Engineer: The target is a cystatin-A-like protein from Mytilus: MADIIIGGYEDEQRSDVEVQALVDNNPEMRTDVQRARHGIDPGHMTSLTYRRQIVAGTNFIVKVFTENNEYLLLFIFQSLPYTKEQPKLTSLRVTSAIETF

The starting antibody Fv, numbered sequentially along each chain, is: VH: QVQLVQSGSELKKPGASVKVSCKASEYTFTGSFINWVKQAPGQGFEWMGWIFTKNGVPTYAQGFTGRFVFSLDTSVSTAYLQISSLKAEDTATYYCANYDNSALEYWGQGTTVTVSS VL: DVVMTQTPPSLPVNPGEPASISCRSSQSLLAAFGNSRLHWYLQKPGQSPQLLIYKASNRASGVPDRFSGSGSGTDFTLKISWVEAEDVGVYFCSQSLGLTDTFGGGTKLEIK

Modelled complex:
């Protein structure tokens, strides 16, 4: 379970196309979520809001809405661009429409 | 091309209610964020909030959490703004707008609600 | 909420002259992936607003080349390289970084 570094994250922001791409453009993301959800396939995940933390790369917490009408917090690490690595799901938590994070 | 067509202007008395419609004419209604924006006469804009069309869950700006209700009828690709217990300060033009991930790209033509005794 | 301060409130110009409008935010609008979530709208007389510039410097579809946006972080500028009669109206900046949109107070551009 990845720890949340509360003091290092920016305030929650609404998603945009680049954050949605963080979820959509890595084919392993959906599979990793499915594994963490004990085999439940989320389908398309619509990003709603996020927080980020600049490290050597960027940590994201992305709140998504699934095709199962569930809300998840995805903890994602994006390494620096020169590495050319895909974003990596580091942990996941089930949440609700109204829960702040 | 997205078009947002709003219902006609309304003249109301204090204490009444009004329901403004915003019909989308394009495929992008589902999975979009329909925003509502208030412009009082001679004034700038106040963002009232939005509703996500996949789940029907509204988000309201502070100051619009009481008498204001956003809703949807997805069968006709329409969003609604309902204002109850109308007050004189609710006199304004109300716009719906489609949020495209970065900006309010498409705006309805506006619906003017006038509240007078 | 992020406060948007827009100057000047009124901008009379002669046709063919350049125009410049300033927008300052109370906090940085720099988002993930390097974009500033600052947008410019024009509301022509009797019309609804139209998007001119999104993410500080990107022209919306159909917007003439004479409109340009610049700036990052907290200070942003909309420039019109020369003003035409159809440019008359009220210009608004806005931000979409946080959980709410907020707008500048507007700049009324008029032909002298």
């Amino acid at each position: 379970m990845a720890d949340i570094i509360i003091g290092g994250y920016e305030d929650e922001q609404r998603s945009d196309v680049e954050v949605q791409a963080l979820v959509d453009n890595n084919p392993e993301m959906r599979t990793d979520v499915q594994r963490a959800r004990h085999g439940i396939d989320p389908g398309h995940m619509t990003s709603l809001t996020y927080r980020r933390q600049i490290v050597a790369g960027t940590n994201f917490i992305v709140k998504v809405f699934t095709e199962n009408n569930e809300y998840l917090l995805l903890f994602i690490f994006q390494s620096l661009p020169y590495t050319k690595e895909q974003p990596k799901l580091t942990s996941l938590r089930v949440t609700s429409a109204i829960e702040t994070f | 091309q997205v078009q947002l067509v709003q219902s006609g202007s309304e003249l109301k008395k204090p204490g009444a209610s009004v329901k403004v419609s915003c019909k989308a004419s394009e495929y992008t209604f589902t999975g979009s964020f329909i925003n509502w924006v208030k412009q009082a006469p001679g004034q700038g804009f106040e963002w009232m909030g939005w509703i996500f069309t996949k789940n029907g869950v509204p988000t309201y700006a502070q100051g619009f959490t009481g008498r204001f209700v956003f809703s949807l009828d997805t069968s006709v690709s329409t969003a609604y703004l309902q204002i109850s217990s109308l007050k004189a300060e609710d006199t304004a033009t109300y716009y719906c707008a489609n949020y495209d991930n970065s900006a309010l790209e498409y705006w309805g033509q506006g619906t003017t609600v006038t509240v007078s005794s | 909420d992020v406060v948007m301060t827009q100057t000047p409130p009124s901008l009379p110009v002669n046709p063919g002259e350049p125009a410049s409008i300033s927008c300052r935010s109370s906090q940085s609008l720099l988002a993930a992936f390097g974009n500033s979530r600052l947008h410019w709208y024009l509301q022509k007389p009797g019309q609804s607003p139209q998007l001119l510039i999104y993410k500080a410097s990107n022209r919306a579809s159909g917007v003439p080349d004479r409109f340009s946006g610049s700036g990052s972080g907290t200070d942003f500028t909309l420039k019109i390289s020369w003003v035409e009669a159809e440019d008359v109206g009220v210009y608004f900046c806005s931000q979409s970084l946080g959980l709410t949109d907020t707008f500048g107070g507007g700049t009324k551009l008029e032909i002298k």

Analyst: Every structure and every change in binding discussed here is a computational estimate, not a measurement.

Engineer: In the light chain, L:A32 rests against target residues Y50, R52 and F60, L:F33 against E18, V19, L22 and F60, and L:T100's backbone hydrogen-bonds to R14. Is binding preserved, improved or reduced following L:A32E, L:F33D and L:T100P?

Analyst: Greatly reduced, the predictions say, with no reliable binding position. Acids probably suit this largely hydrophobic patch poorly, and proline may distort its loop.

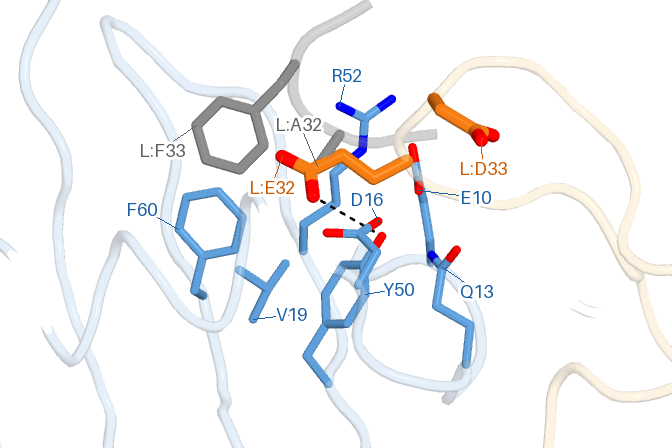
L:A32E and L:F33D, with old side chains gray, new ones orange, and target residues including V19, Y50, R52 and F60 blue. These views use one predicted model apiece and draw its polar contacts as dashes; the text goes by what most predictions agree on, which may be fewer bonds.

Engineer: Heavy-chain H:N101 touches the target's V17, L:A31 grazes Q13, Y50 and R52, and L:T100 bonds to R14. Are H:N101D, L:A31L and L:T100S likely to harm binding?

Analyst: No, they are predicted to help, and this becomes the parent sequence. H:D101 hydrogen-bonds to V17's backbone, L:L31 meets Q13, and L:S100 keeps the R14 bond. The additions may outweigh repulsion from nearby D16 and E18.

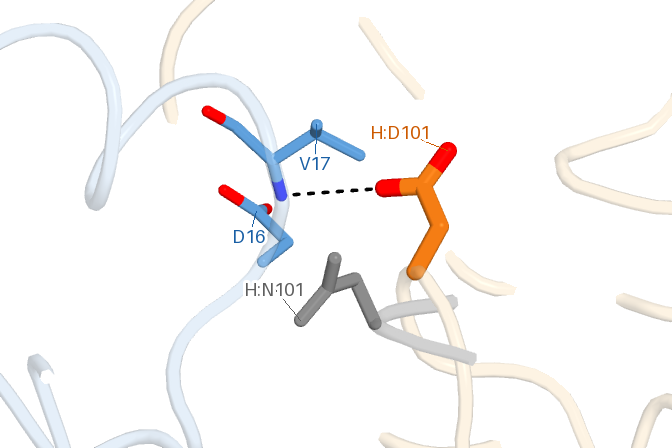
H:N101D beside target D16 and V17.

Engineer: H:V57 skims Y71 and A97, L:L31 meets Q13, and L:L97 brushes Q13 and R14. Does a mutant with H:V57I, L:L31S and L:L97T bind better or worse than the parent sequence?

Analyst: Far worse; predicted binding drops. All three replacements make only glancing contact. Hydrogen bonds to V17, R14 and Q13 disappear elsewhere, suggesting that the loops shift.

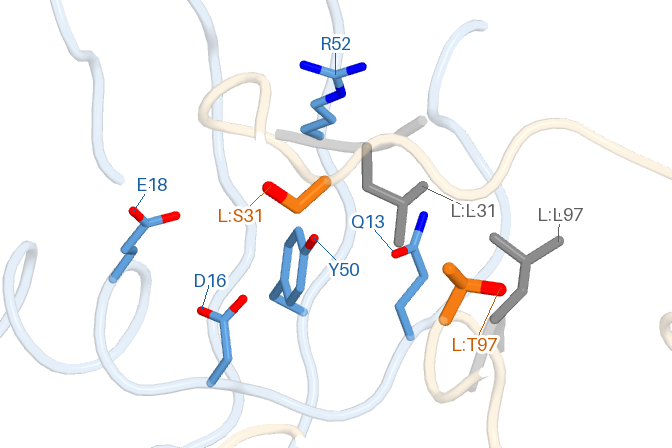
L:L31S and L:L97T with target Q13, D16, Y50 and R52.

Engineer: H:F33 lies against L48, H:Y99 against R14, and L:L31 against Q13. Would H:F33S, H:Y99R and L:L31S make a stronger or weaker candidate?

Analyst: Stronger, as modelled, so this becomes the parent sequence. H:S33 has no stable contact, H:R99 lies against R14 despite their like charges, and L:S31 grazes Y50 and R52. Those contacts hardly explain the gain, though a new hydrogen bond from L:A32's backbone to Y50 may contribute.

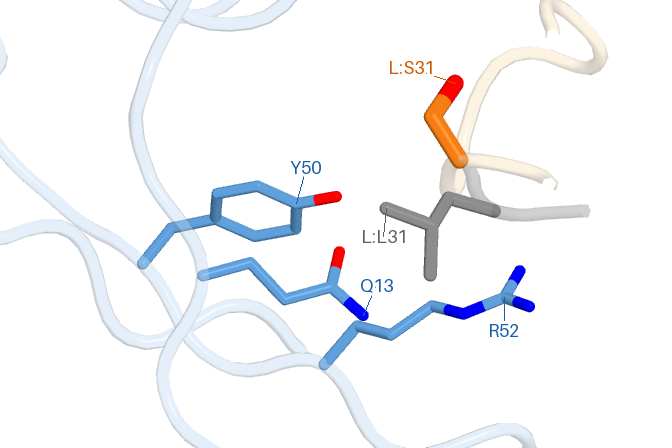
L:L31S with target Q13, Y50 and R52.

Engineer: H:K54 touches T46 and F65, L:F33 covers the V19 patch, and L:L99 contacts E12, Q13 and R14. What is the expected outcome of H:K54R, L:F33G and L:L99A?

Analyst: Probably diminished binding. H:R54 hydrogen-bonds to T46 and still touches F65, but L:G33 scarcely reaches E18, and L:A99 keeps only its backbone bond to R14. Lost packing is the likely cost.

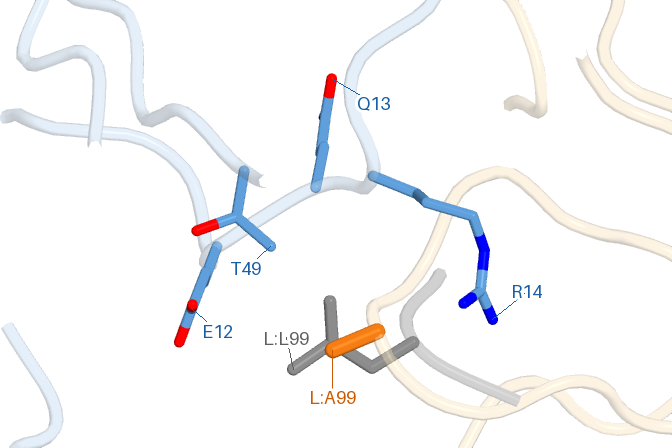
L:L99A with target E12, Q13 and R14.

Engineer: H:R99 leans on R14, L:S100 brushes it, and L:F33 covers its patch. How does binding fare following H:R99I, L:F33Y and L:S100Q?

Analyst: Predicted binding is sharply reduced. H:I99 loses steady contact, L:Y33 keeps E18 and V19 but loses L22 and F60, and L:Q100 stays peripheral. The tyrosine hydroxyl may fit poorly among hydrophobic residues.

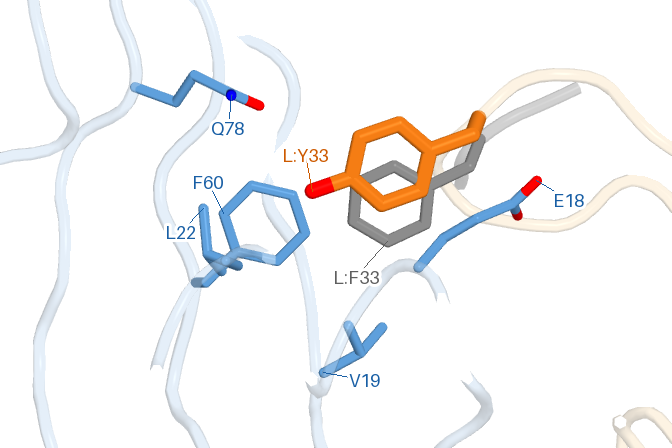
L:F33Y with target E18, V19, L22 and F60.

Engineer: H:D101 bonds to V17, L:R37 forms a salt bridge with D16 and bonds to R14's backbone, and L:L99 lies along E12 to R14. Are H:D101T, L:R37Y and L:L99Y likely to be harmful?

Analyst: Yes, very harmful in the predictions. No dependable complex emerges, so new contacts are unknown. Tyrosine cannot replace arginine's charge pairing, which may matter.

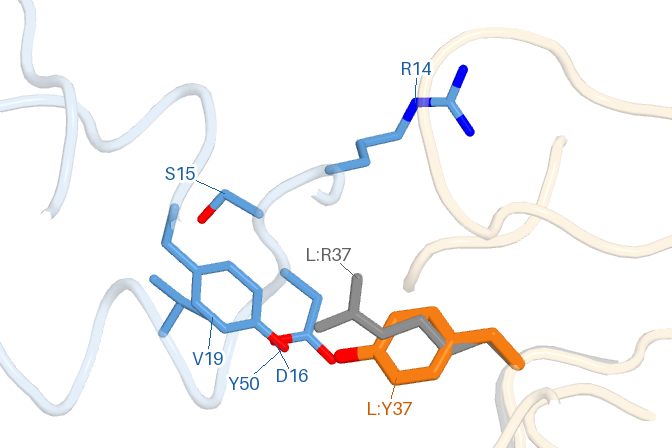
L:R37Y overlaid on the parent sequence's pose, near target R14, S15 and D16.

Engineer: H:D101 holds V17, H:S102 grazes D16, and L:L97 touches Q13 while pairing backbones with R14. Would H:D101L, H:S102R and L:L97D bind better or worse?

Analyst: Much worse by computation, and the antibody's placement is uncertain. Leucine's side chain cannot hydrogen-bond to V17, one possible cause.

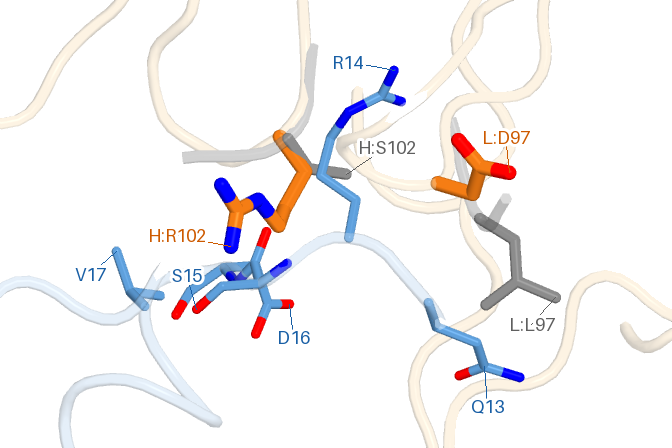
L:L97D and H:S102R overlaid on the parent sequence's pose, beside target Q13 to V17.

Engineer: H:F52 sits against T46, L48 and F65, H:R99 against R14, and L:S96's backbone bonds to R14. Is the mutant with H:F52W, H:R99T and L:S96A a stronger or weaker candidate?

Analyst: Far weaker, the predictions suggest. H:W52 and L:A96 retain those contacts, but H:T99 lets go of R14. That may be responsible, along with the loss of L:K55's salt bridge to D16 and L:L97's bond to R14.

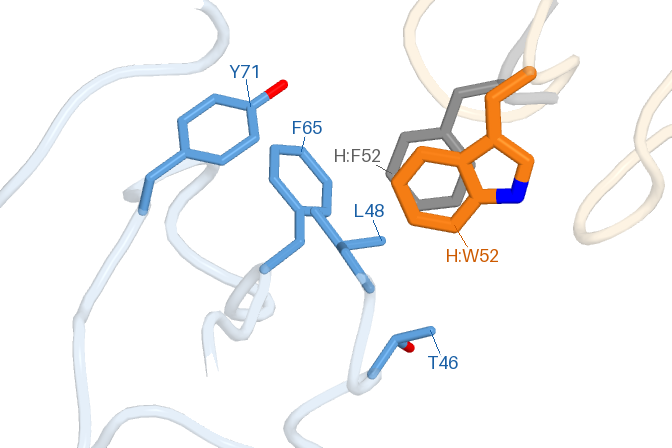
H:F52W with target T46, L48, F65 and Y71.

Engineer: L:F33 covers the V19 patch, L:R37 pairs with D16, and L:L99 rests on E12 and Q13. What should I expect from L:F33I, L:R37Y and L:L99V?

Analyst: Greatly diminished predicted binding, without a trustworthy arrangement. Removing a salt bridge while shrinking two hydrophobic side chains plausibly weakens several footholds together.

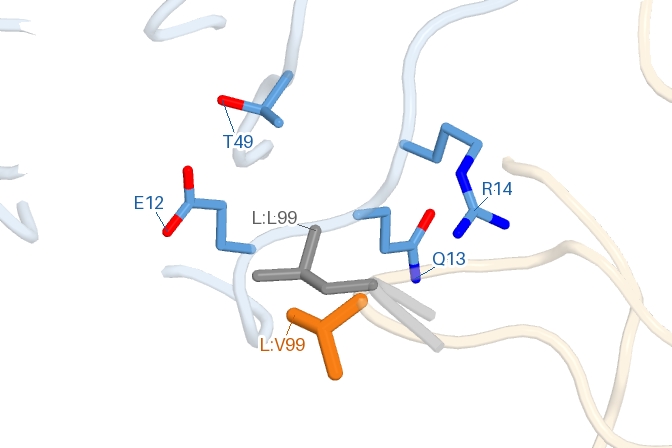
L:L99V overlaid on the parent sequence's pose, near target E12, Q13 and R14.

Engineer: H:F52 and L:F33 occupy their respective patches, and L:K55 pairs with D16. Do H:F52I, L:F33Y and L:K55Y preserve, improve or reduce binding?

Analyst: They reduce modelled binding severely, leaving the contacts unresolved. Altered packing and the missing positive charge could both contribute.

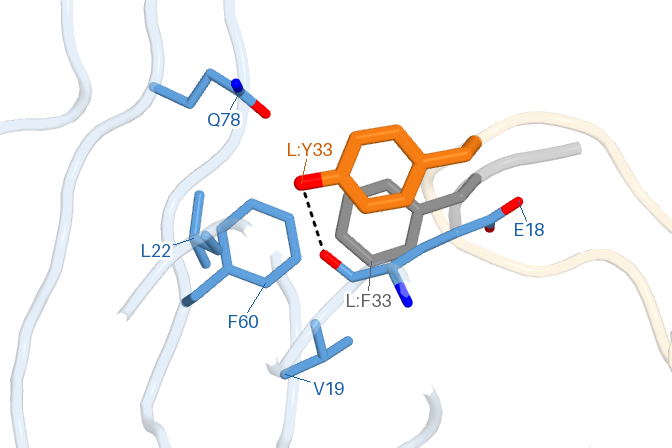
L:F33Y among target E18, V19, L22, F60 and Q78.

Engineer: H:F52 contacts T46, L48 and F65, L:K55 contacts D16, and L:L97 contacts Q13 and R14. Are H:F52V, L:K55Q and L:L97V likely to hurt?

Analyst: Yes, a large loss is predicted, with no clear binding position. Valine may be too small to replace the phenylalanine ring, and glutamine cannot form a salt bridge.

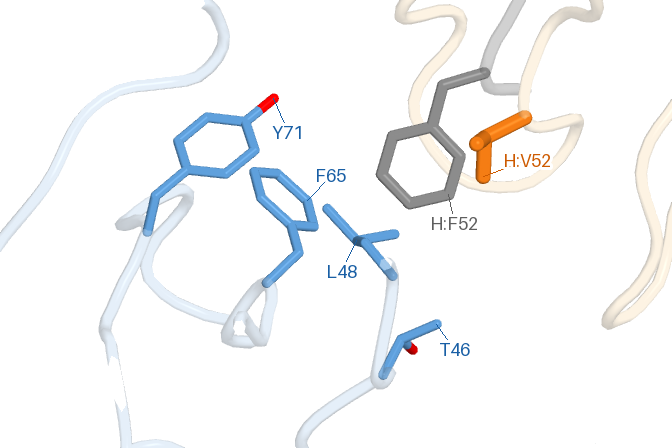
H:F52V with target T46, L48 and F65.

Engineer: H:N55 touches F65 and hydrogen-bonds to Y71, H:V57 skims Y71 and A97, and H:R99 meets R14. If I order H:N55D, H:V57P and H:R99Q together, should I expect better or worse binding?

Analyst: Expect far worse. No convincing complex forms in the prediction. Proline might bend the loop, and a charge beside F65 might be costly.

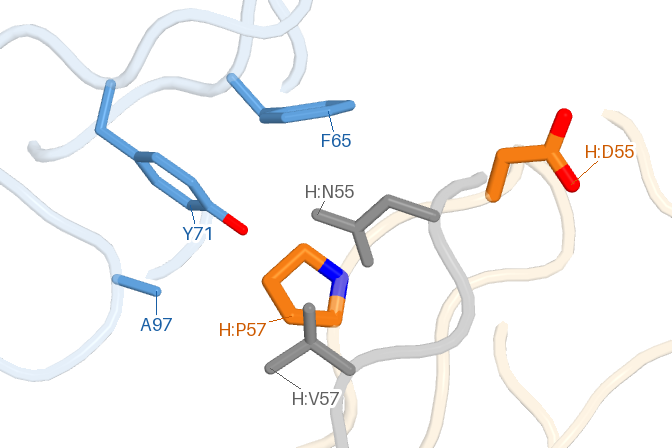
H:V57P and H:N55D with target F65, Y71 and A97.

Engineer: L:A32 nestles against Y50, R52 and F60, L:R37 grips D16 and R14, and L:L97 meets Q13 and R14. Would L:A32L, L:R37L and L:L97G strengthen or weaken the candidate?

Analyst: Weaken it greatly, as modelled, with no settled geometry. Leucine may crowd the alanine's site, while L:R37L removes a charge partner for D16.

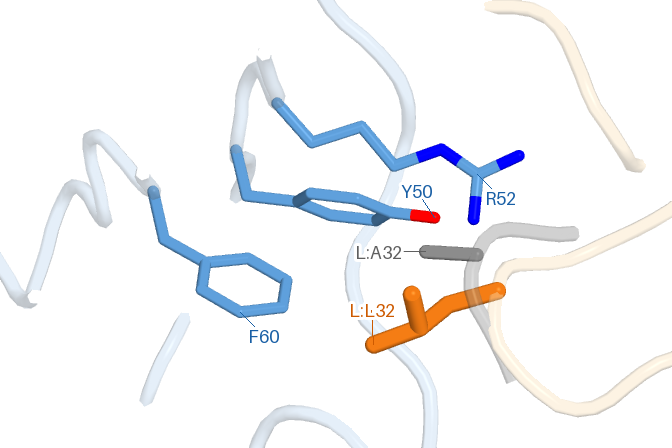
L:A32L with target Y50, R52 and F60.

Engineer: H:K54 touches T46 and F65, L:L97 meets Q13 and bonds to R14, and L:S100 grazes R14. What is the expected outcome of H:K54Y, L:L97M and L:S100T?

Analyst: Probably diminished binding. H:Y54 keeps only F65, L:M97 keeps only Q13, and L:T100 remains marginal. The missing contacts, including L:A32's bond to Y50, may explain the decline.

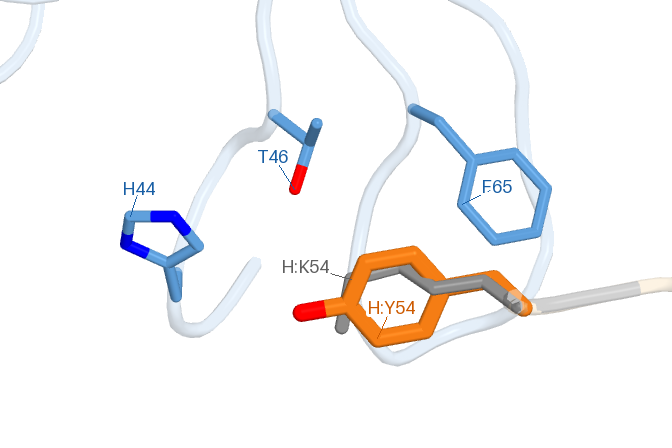
H:K54Y with target H44, T46 and F65.

Engineer: Which design comes out best overall?

Analyst: The one carrying H:F33S, H:Y99R, H:N101D, L:A31S and L:T100S: VH: QVQLVQSGSELKKPGASVKVSCKASEYTFTGSSINWVKQAPGQGFEWMGWIFTKNGVPTYAQGFTGRFVFSLDTSVSTAYLQISSLKAEDTATYYCANRDDSALEYWGQGTTVTVSS VL: DVVMTQTPPSLPVNPGEPASISCRSSQSLLSAFGNSRLHWYLQKPGQSPQLLIYKASNRASGVPDRFSGSGSGTDFTLKISWVEAEDVGVYFCSQSLGLSDTFGGGTKLEIK

Its predicted binding is far better than the starting design's, with moderate confidence in the interface.

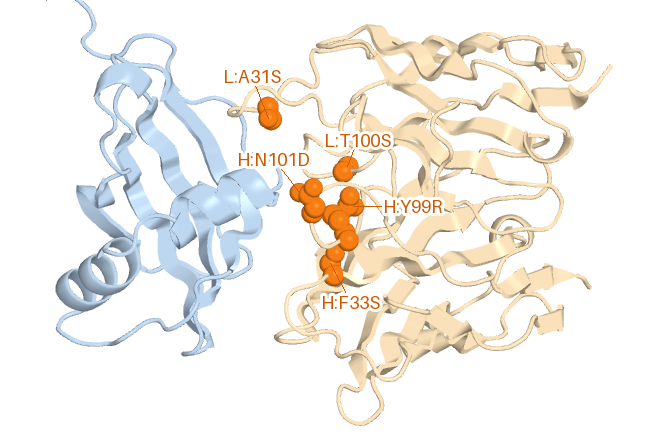
The whole final complex, target pale blue and binder pale orange, with side chains that differ from the start as orange spheres.

Engineer: What does this target want from a binder?

Analyst: The mutations come in groups, so individual preferences are inferences. The predictions favor surrounding the target's R14 with backbone hydrogen bonds from L:S96 through L:L99, a salt bridge from L:D101, and the long side chain of H:R99. They also favor positive charges at L:R37 and L:K55 facing D16, and a hydrogen-bond acceptor at H:D101 for V17's backbone.

Around that polar core, they favor phenylalanine at L:F33 against V19, L22 and F60, and at H:F52 against T46, L48 and F65. Small L:A32 fits beside Y50, neutral H:N55 bonds to Y71, and H:K54, L:L97 and L:L99 add packing. They argue against removing D16's charge partners, shortening H:R99, replacing either phenylalanine, or putting acids against the hydrophobic patches.